Mutations of a minibinder against the sporulation protein YlmC

The target is the bacterial sporulation protein YlmC, which has a PRC-barrel domain.

Target sequence: MTQPLDLPAEDVDFLISSHKVDGTPVRTRDGVALGAVSTFKIDRRTGQVTYVVLRIGGLLGIGQTFYPVPWSALTYDAENVGYVVSIDKRLLEGGPSFSGSTEPVFDRAYAGRVSSYYASVA

Starting binder: SRVSELRKYLKGAIQDFKNFIKKFKKDVRERKEKGELTEEEEEEDRKIFRKISPIHLGQIARLMKELEEEEEEEEEGGEEEEEEQ

The two are predicted to dock like this:
Amino acid sequence: MTQPLDLPAEDVDFLISSHKVDGTPVRTRDGVALGAVSTFKIDRRTGQVTYVVLRIGGLLGIGQTFYPVPWSALTYDAENVGYVVSIDKRLLEGGPSFSGSTEPVFDRAYAGRVSSYYASVA
Amino acid sequence: SRVSELRKYLKGAIQDFKNFIKKFKKDVRERKEKGELTEEEEEEDRKIFRKISPIHLGQIARLMKELEEEEEEEEEGGEEEEEEQ
Repeated sequence: MTQPLDLPAEDVDFLISSHKVDGTPVRTRDGVALGAVSTFKIDRRTGQVTYVVLRIGGLLGIGQTFYPVPWSALTYDAENVGYVVSIDKRLLEGGPSFSGSTEPVFDRAYAGRVSSYYASVA
Repeated sequence: SRVSELRKYLKGAIQDFKNFIKKFKKDVRERKEKGELTEEEEEEDRKIFRKISPIHLGQIARLMKELEEEEEEEEEGGEEEEEEQ
């Protein structure tokens, strides 16, 4: 039997298990810590990530605000292990948001409001 | 119903705008408390506000118009059924 070929680190680590997405760090382009991923919102029919919910602020899960952000605004940085958001922090914080007590219905209309906001600020 | 859905969407869009205003005012206040804002920073704040506010107001206005139209259709449909009965 031949040994398996060694794969480049990028090839081995190109996927993420769904249970590991929560807590993935998120930074601005300037490297400033912004918050973390809370969850991916995945279209059941296509398997594509529609938007990513970020959590910003708070301490130990208290007082956090959640921001749905288009998947296209995030770039994974393997060197620093986390995502870099391409949207200006002030423009991101001006968009749709919710708290744990004000969670929206995550339907097509909400996804449309999110995408429309970010298309307009781009 | 469609009317009920539109009311929920409108409430959400209004809440997004309220959240923006609340955070915007808080951020400006905190920077003033740490020191005086420069004229350049104040102008940048005005630019951000002018860029974001119309987006929220536009979303709200479109939902309000759609809700008004849908409410008229339900009233006209109900009135036509009553008149035909």

Every structure and every effect on binding described here comes from a prediction model, not from measurement.

(1) With the starting binder as the template, D16Q+F20T is expected to be a much weaker binder. In the binder's first helix, D16 forms a salt bridge with target R113 and a hydrogen bond to the backbone of target S97. Neutral Q16 still hydrogen-bonds to R113 but loses both the charge pairing and the backbone bond. T20 gains a bond to target G94, yet offers less nonpolar surface than phenylalanine. Either mutation could be responsible.

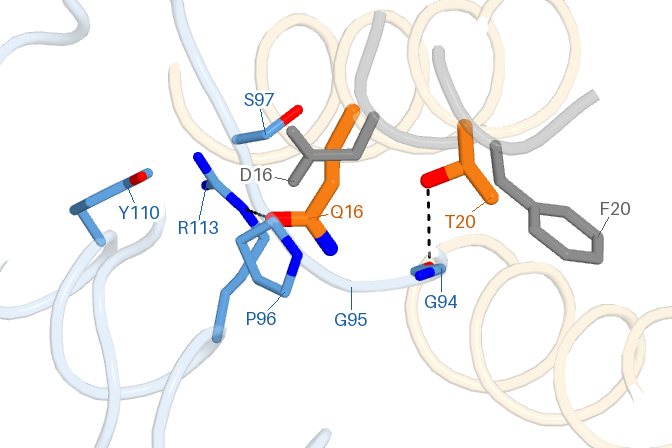
D16Q+F20T near target G94, P96, S97 and R113, with old side chains gray, new ones orange and target residues blue. Each close-up shows one of several predicted models, with close polar atoms joined by dashes; the discussion ignores those that don't recur across predictions.

(2) A13S+D16S is far inferior by the score. The model cannot place this binder reliably. In the template, A13 only grazes target R113, so losing the D16 salt bridge is the likelier cause: serine is uncharged and has a shorter reach.

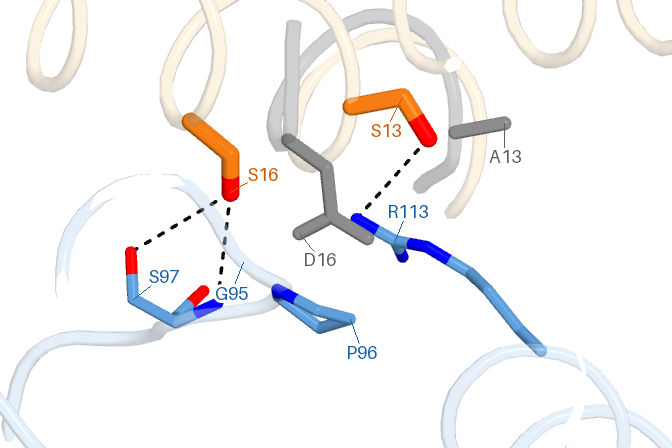
A13S+D16S beside target G95, P96, S97 and R113.

(3) For K51Y+Q59D, in the second helix, predicted binding is much weaker. No dependable complex emerges. The template's K51 and Q59 hydrogen-bond to the backbones of target V121 and R113, respectively. Aspartate cannot donate a hydrogen bond as glutamine does, and a rigid tyrosine may fit poorly where a flexible lysine lies.

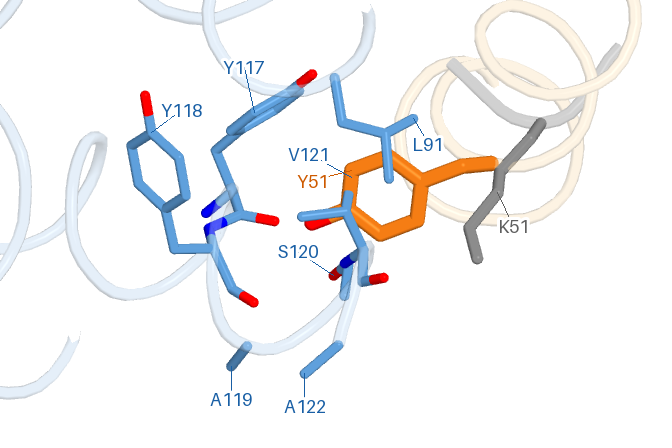
K51Y, overlaid on the template's pose, near target L91, Y117, S120 and V121.

(4) I55L+Q59V also gives much weaker predicted binding. L55 rests against target Y117 and S120, just as isoleucine does. V59 touches target S116 but gives up glutamine's packing and backbone hydrogen bond at target R113. That loss is the more visible explanation, although leucine's different shape may matter too.

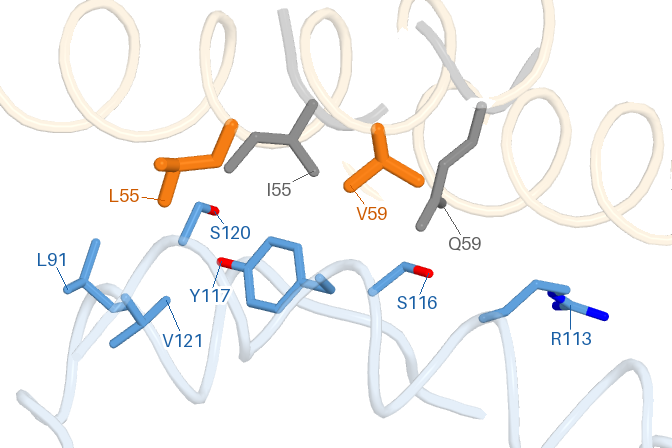
I55L+Q59V with target R113, S116, Y117 and S120.

(5) K23G+D27A+D45E+I52E is expected to be a far weaker binder. Its position on the target is uncertain. I52E puts a charge where isoleucine meets a largely nonpolar patch of target L91, G94 and Y117. K23G removes a contact with target E93 and may loosen the first helix. Any benefit from removing the D27 charge near E93, or from lengthening the acid that pairs with target R90, is hidden.

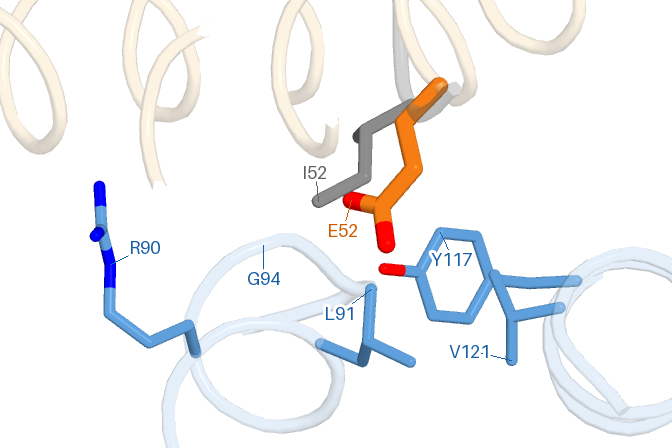
I52E, superimposed on the template's pose, among target L91, G94 and Y117.

(6) By the score, A13K+F20N+I55M+R62N is far inferior. Without a reliable pose, only the old contacts offer clues. K13 introduces a positive charge near target R113, and N20 replaces the ring lying against target G94 with a polar amide. The effects of M55 and of losing R62, which just brushes target S116, cannot be separated from these.

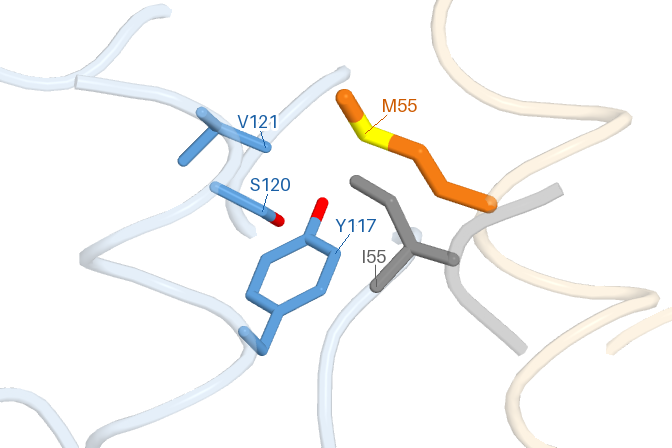
I55M beside target Y117, S120 and V121.

(7) Predicted binding is much weaker for G12D+F20Y+K51W+H56Q. The model settles on no clear arrangement. The binder loses H56, which hydrogen-bonds to the backbone of target G94, and K51, which does the same at target V121. An acid at position 12 might suit nearby target R113, but nothing here tests it alone.

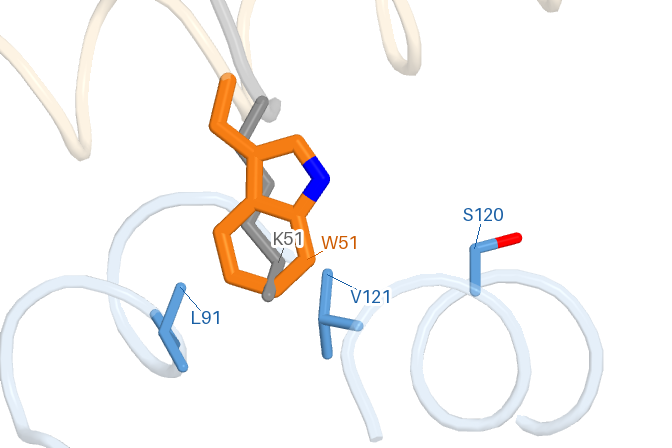
K51W near target L91, S120 and V121.

(8) Y9S+I52Y is expected to be a much weaker binder. It too lacks a trustworthy pose. Serine is probably too short to reproduce the contacts of Y9 with target D107 and A109. At position 52, tyrosine may crowd the space that isoleucine occupies between target L91, G94 and Y117.

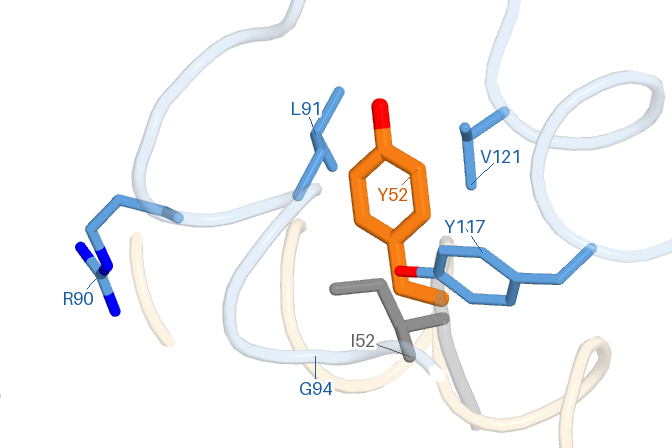
I52Y, placed on the template's pose, with target L91, G94 and Y117.

(9) F20D+K23R+F24L+R62N scores as far inferior. The complex is not modelled with confidence. R23 preserves the positive charge beside target E93, and the template's F24 and R62 are marginal contacts. F20D is the chief suspect, since it exchanges a ring against target G94 for a carboxylate that is costly to bury.

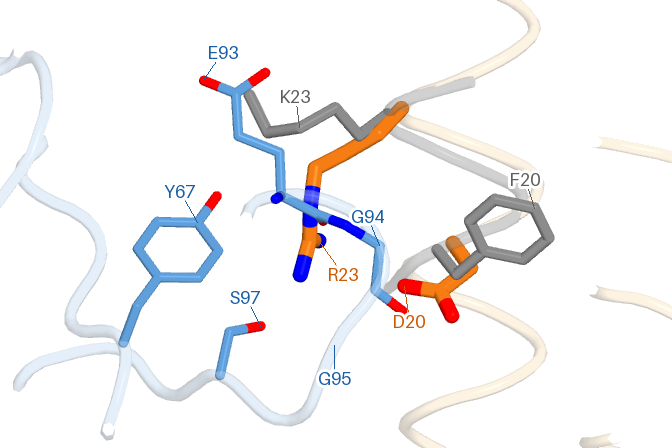
F20D+K23R, overlaid on the template's pose, near target E93, G94 and G95.

(10) With I52S+Q59R, predicted binding is again far weaker. No convincing placement is found. Serine strips most of the nonpolar surface from position 52, while arginine brings a like charge to the spot where Q59 meets target R113. Both are plausible liabilities.

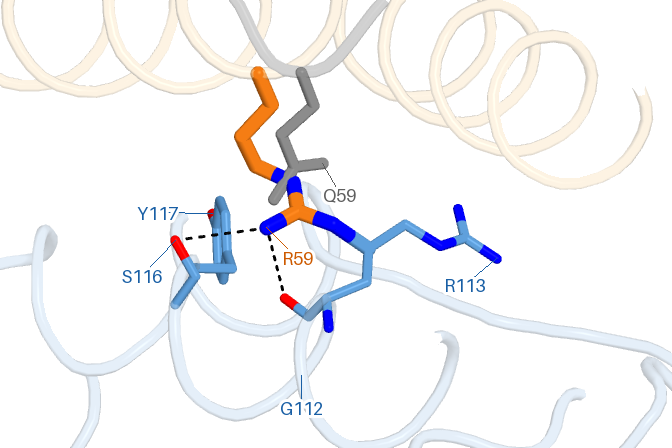
Q59R beside target R113, S116 and Y117.

(11) D16Y+D45S is expected to be a far weaker binder. Its binding mode is unresolved. The mutations remove the acids that pair with target R113 and R90, one on each binder helix, which suggests that charge complementarity with these arginines helps hold the binder in place.

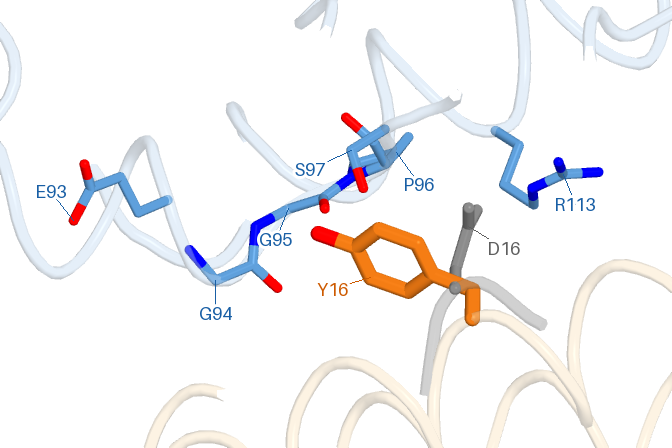
D16Y, superimposed on the template's pose, near target P96, S97 and R113.

(12) F20Y+D45S is far inferior to the template by the score. Y20 still lies against target G94, whereas S45 loses the salt bridge to target R90 and makes no lasting contact. Binder E44 takes over the pairing with R90, and the backbone of binder G12 gains a hydrogen bond to target R113. Given these replacements, the contacts do not readily explain so large a drop.

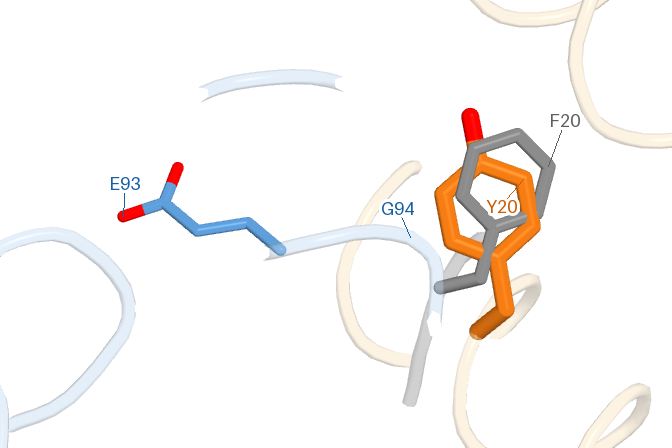
F20Y next to target E93 and G94.

(13) A13L+F20I+F24Y+I55S has much weaker predicted binding. Locally, little seems amiss: L13 leans on target R113, I20 keeps the contact with target G94, Y24 loses only a marginal one, and S55 touches target Y117 while hydrogen-bonding to S120. However, binder D16 parts from target P96, and binder Q59 loses its bond to the R113 backbone. The altered side chains may seat the helices less well.

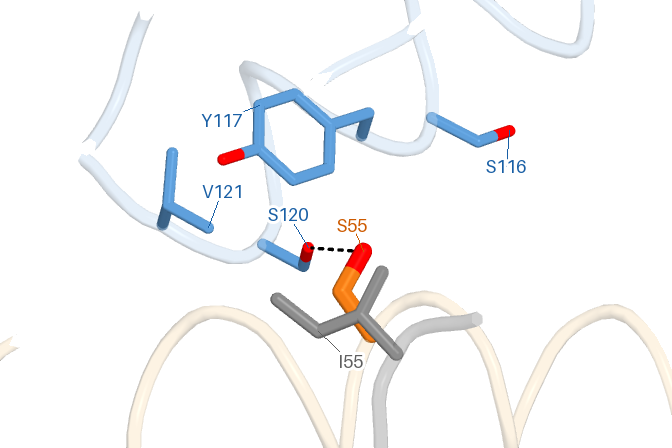
I55S with target S116, Y117 and S120.

(14) K8R+Y9E+K34A+I48Y is expected to be a stronger binder. Unlike K8, which has no stable contact, R8 lies against target V105 and forms a salt bridge with D107. E9 keeps the contact with target A109 and pairs with R113, although it sits near the like charge of D107. In the second helix, Y48 retains isoleucine's packing against target R90 and adds hydrogen bonds to the backbones of R90 and G94. Position 34 stays out of contact. The new polar interactions probably account for the gain, though their shares are unknown. This design becomes the template.

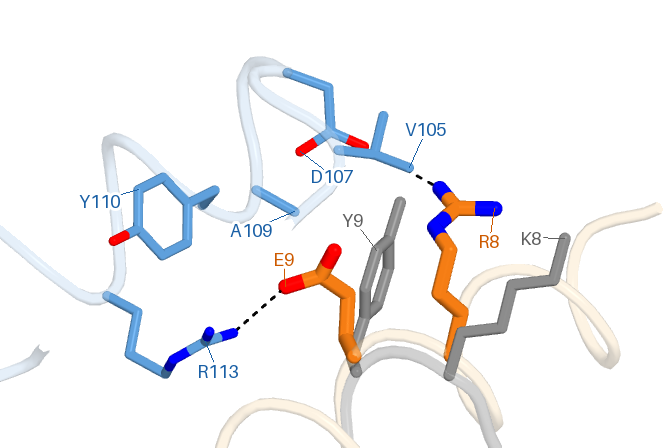
K8R+Y9E near target V105, D107, A109 and R113.

(15) Against the new template, D16S+Y48N+I55A+Q59D is far inferior by the score. All the mutated side chains shrink. S16 retains only a hydrogen bond to target R113, and N48 loses tyrosine's bonds to the target backbone. A55 no longer reaches target S120, and D59 leaves R113 for S116. Binder N19 also lets go of target S97. The drop is consistent with this widespread loss of anchoring.

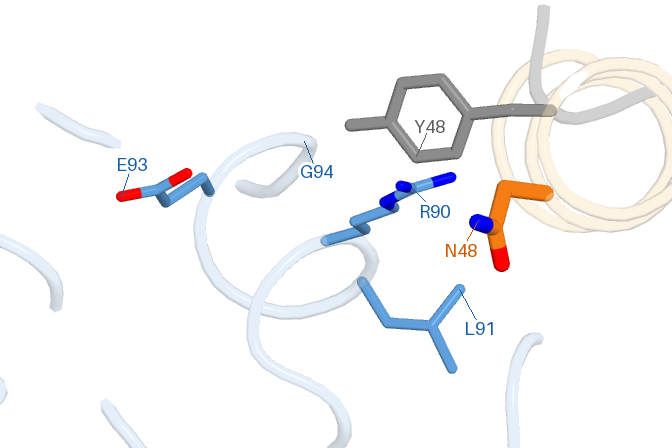
Y48N beside target R90, L91, E93 and G94.

(16) R8K+F24L+D45S+I52A makes predicted binding far weaker. The model yields no credible pose. Position 8 reverts to a lysine that made no stable contact in the starting binder, S45 cannot form a salt bridge with target R90, and A52 offers little surface to target G94 and Y117. Any of these could contribute.

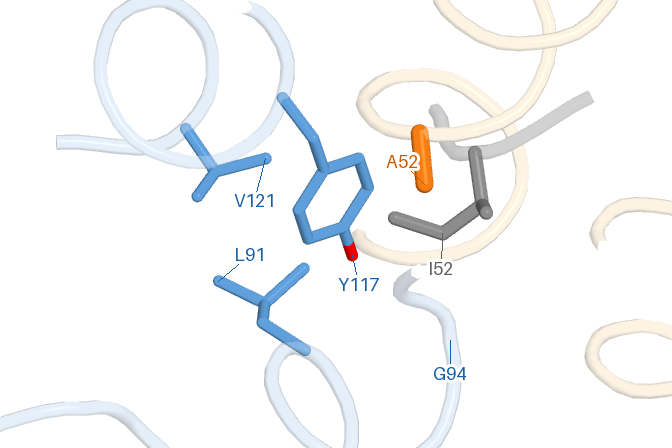
I52A among target L91, G94 and Y117.

(17) G12L+I52L is expected to be a weaker binder. L12 adds packing against target A109, Y110 and R113, but its neighbours rearrange: binder E9 loses A109, and binder R8 trades packing against target V105 for other nearby contacts. L52 gains target L91 and loses Y117. Even an isomer of isoleucine may thus fit differently, and added contacts do not guarantee a better prediction.

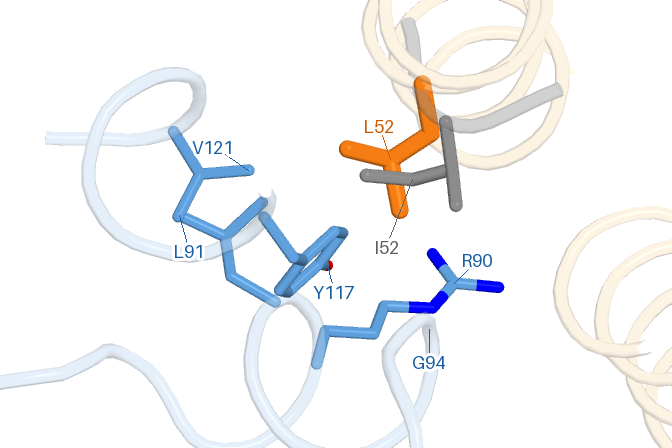
I52L near target L91, G94 and Y117.

(18) G12E+I55F is superior by the score. Where glycine scarcely meets the target, E12 forms a salt bridge with R113, hydrogen-bonds to the V105 backbone and rests against P104. Binder E9 gives up its own bridge to R113 but also escapes the like charge of target D107, while binder Q15 gains a contact with target T102. F55 keeps target Y117 and exchanges S120 for R113 and S116, spreading a broad ring along the target helix. Either mutation or both may supply the gain, and both enter the template.

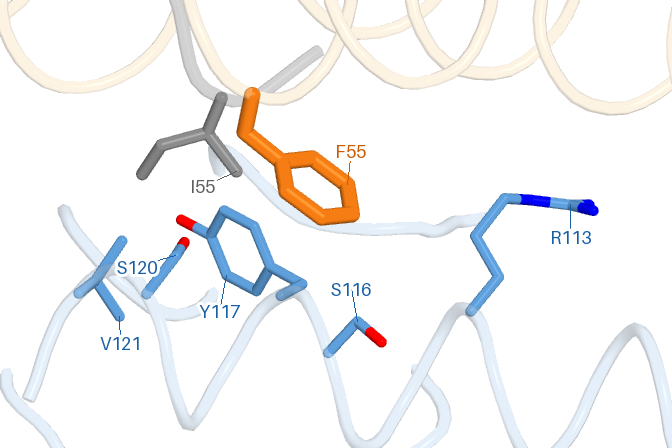
I55F with target R113, S116, Y117 and S120.

(19) Predicted binding is weaker with E9D+K51L. D9 gains a salt bridge to target R113, but loses glutamate's contact with A109 and comes close to the negative charge of D107. L51 only skims target L91, against which K51 lies in the current template, and binder F55 loses its contact with R113. The lost packing and the repulsion may together outweigh the new bridge.

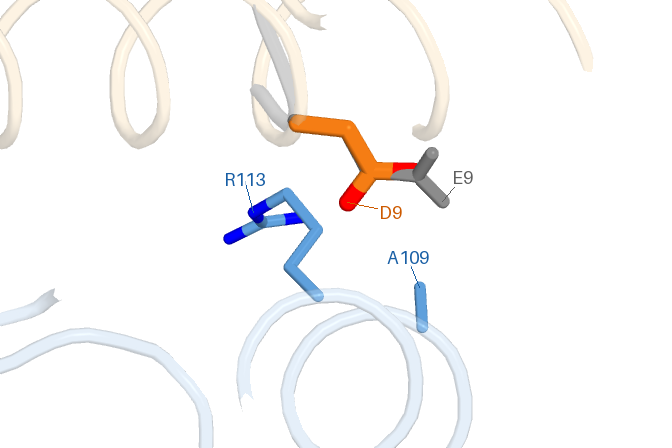
E9D beside target A109 and R113.

The best design overall is design 18, which carries K8R+Y9E+G12E+K34A+I48Y+I55F. Its interface is modelled with confidence, and it is expected to be a much stronger binder than the starting sequence.

Final binder: SRVSELRRELKEAIQDFKNFIKKFKKDVRERKEAGELTEEEEEEDRKYFRKISPFHLGQIARLMKELEEEEEEEEEGGEEEEEEQ

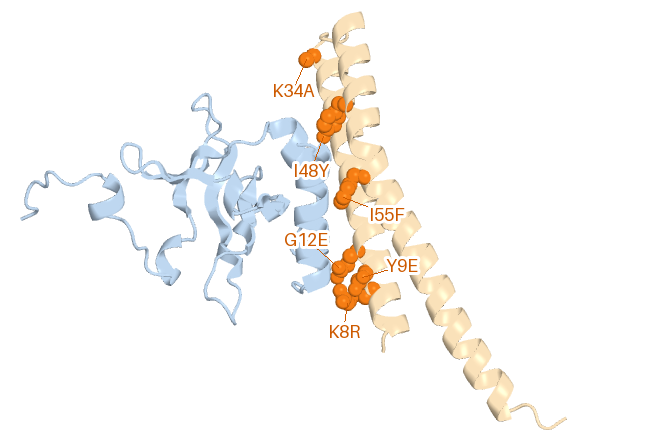
The final complex, with the target pale blue, the binder pale orange and the side chains that differ from the start as orange spheres.

The predictions favor a binder that pairs the target's charges and satisfies its exposed backbone. On the first helix, this means E12 and D16 for target R113, R8 for target D107, and N19 for target S97, with E9 resting against target A109. On the second, it means D45 for target R90, together with hydrogen bond donors for the backbone around target G94, supplied by Y48 and H56. The favored packing comes from F20 against target G94, I52 between target G94 and Y117, and F55 and Q59 along the target helix that bears R113, with K51 beside target L91.

The predictions argue against neutralizing D16 or D45, shortening the side chains at 48, 55 or 59, and replacing F20, K51 or I52, where even similar residues at 20 and 52 appear only in inferior designs. Binder D27 and R31 remain near like charges on target E93 and R90, and whether relieving these would help is unresolved. Because every design combines mutations, these preferences are inferences about individual positions, not isolated effects.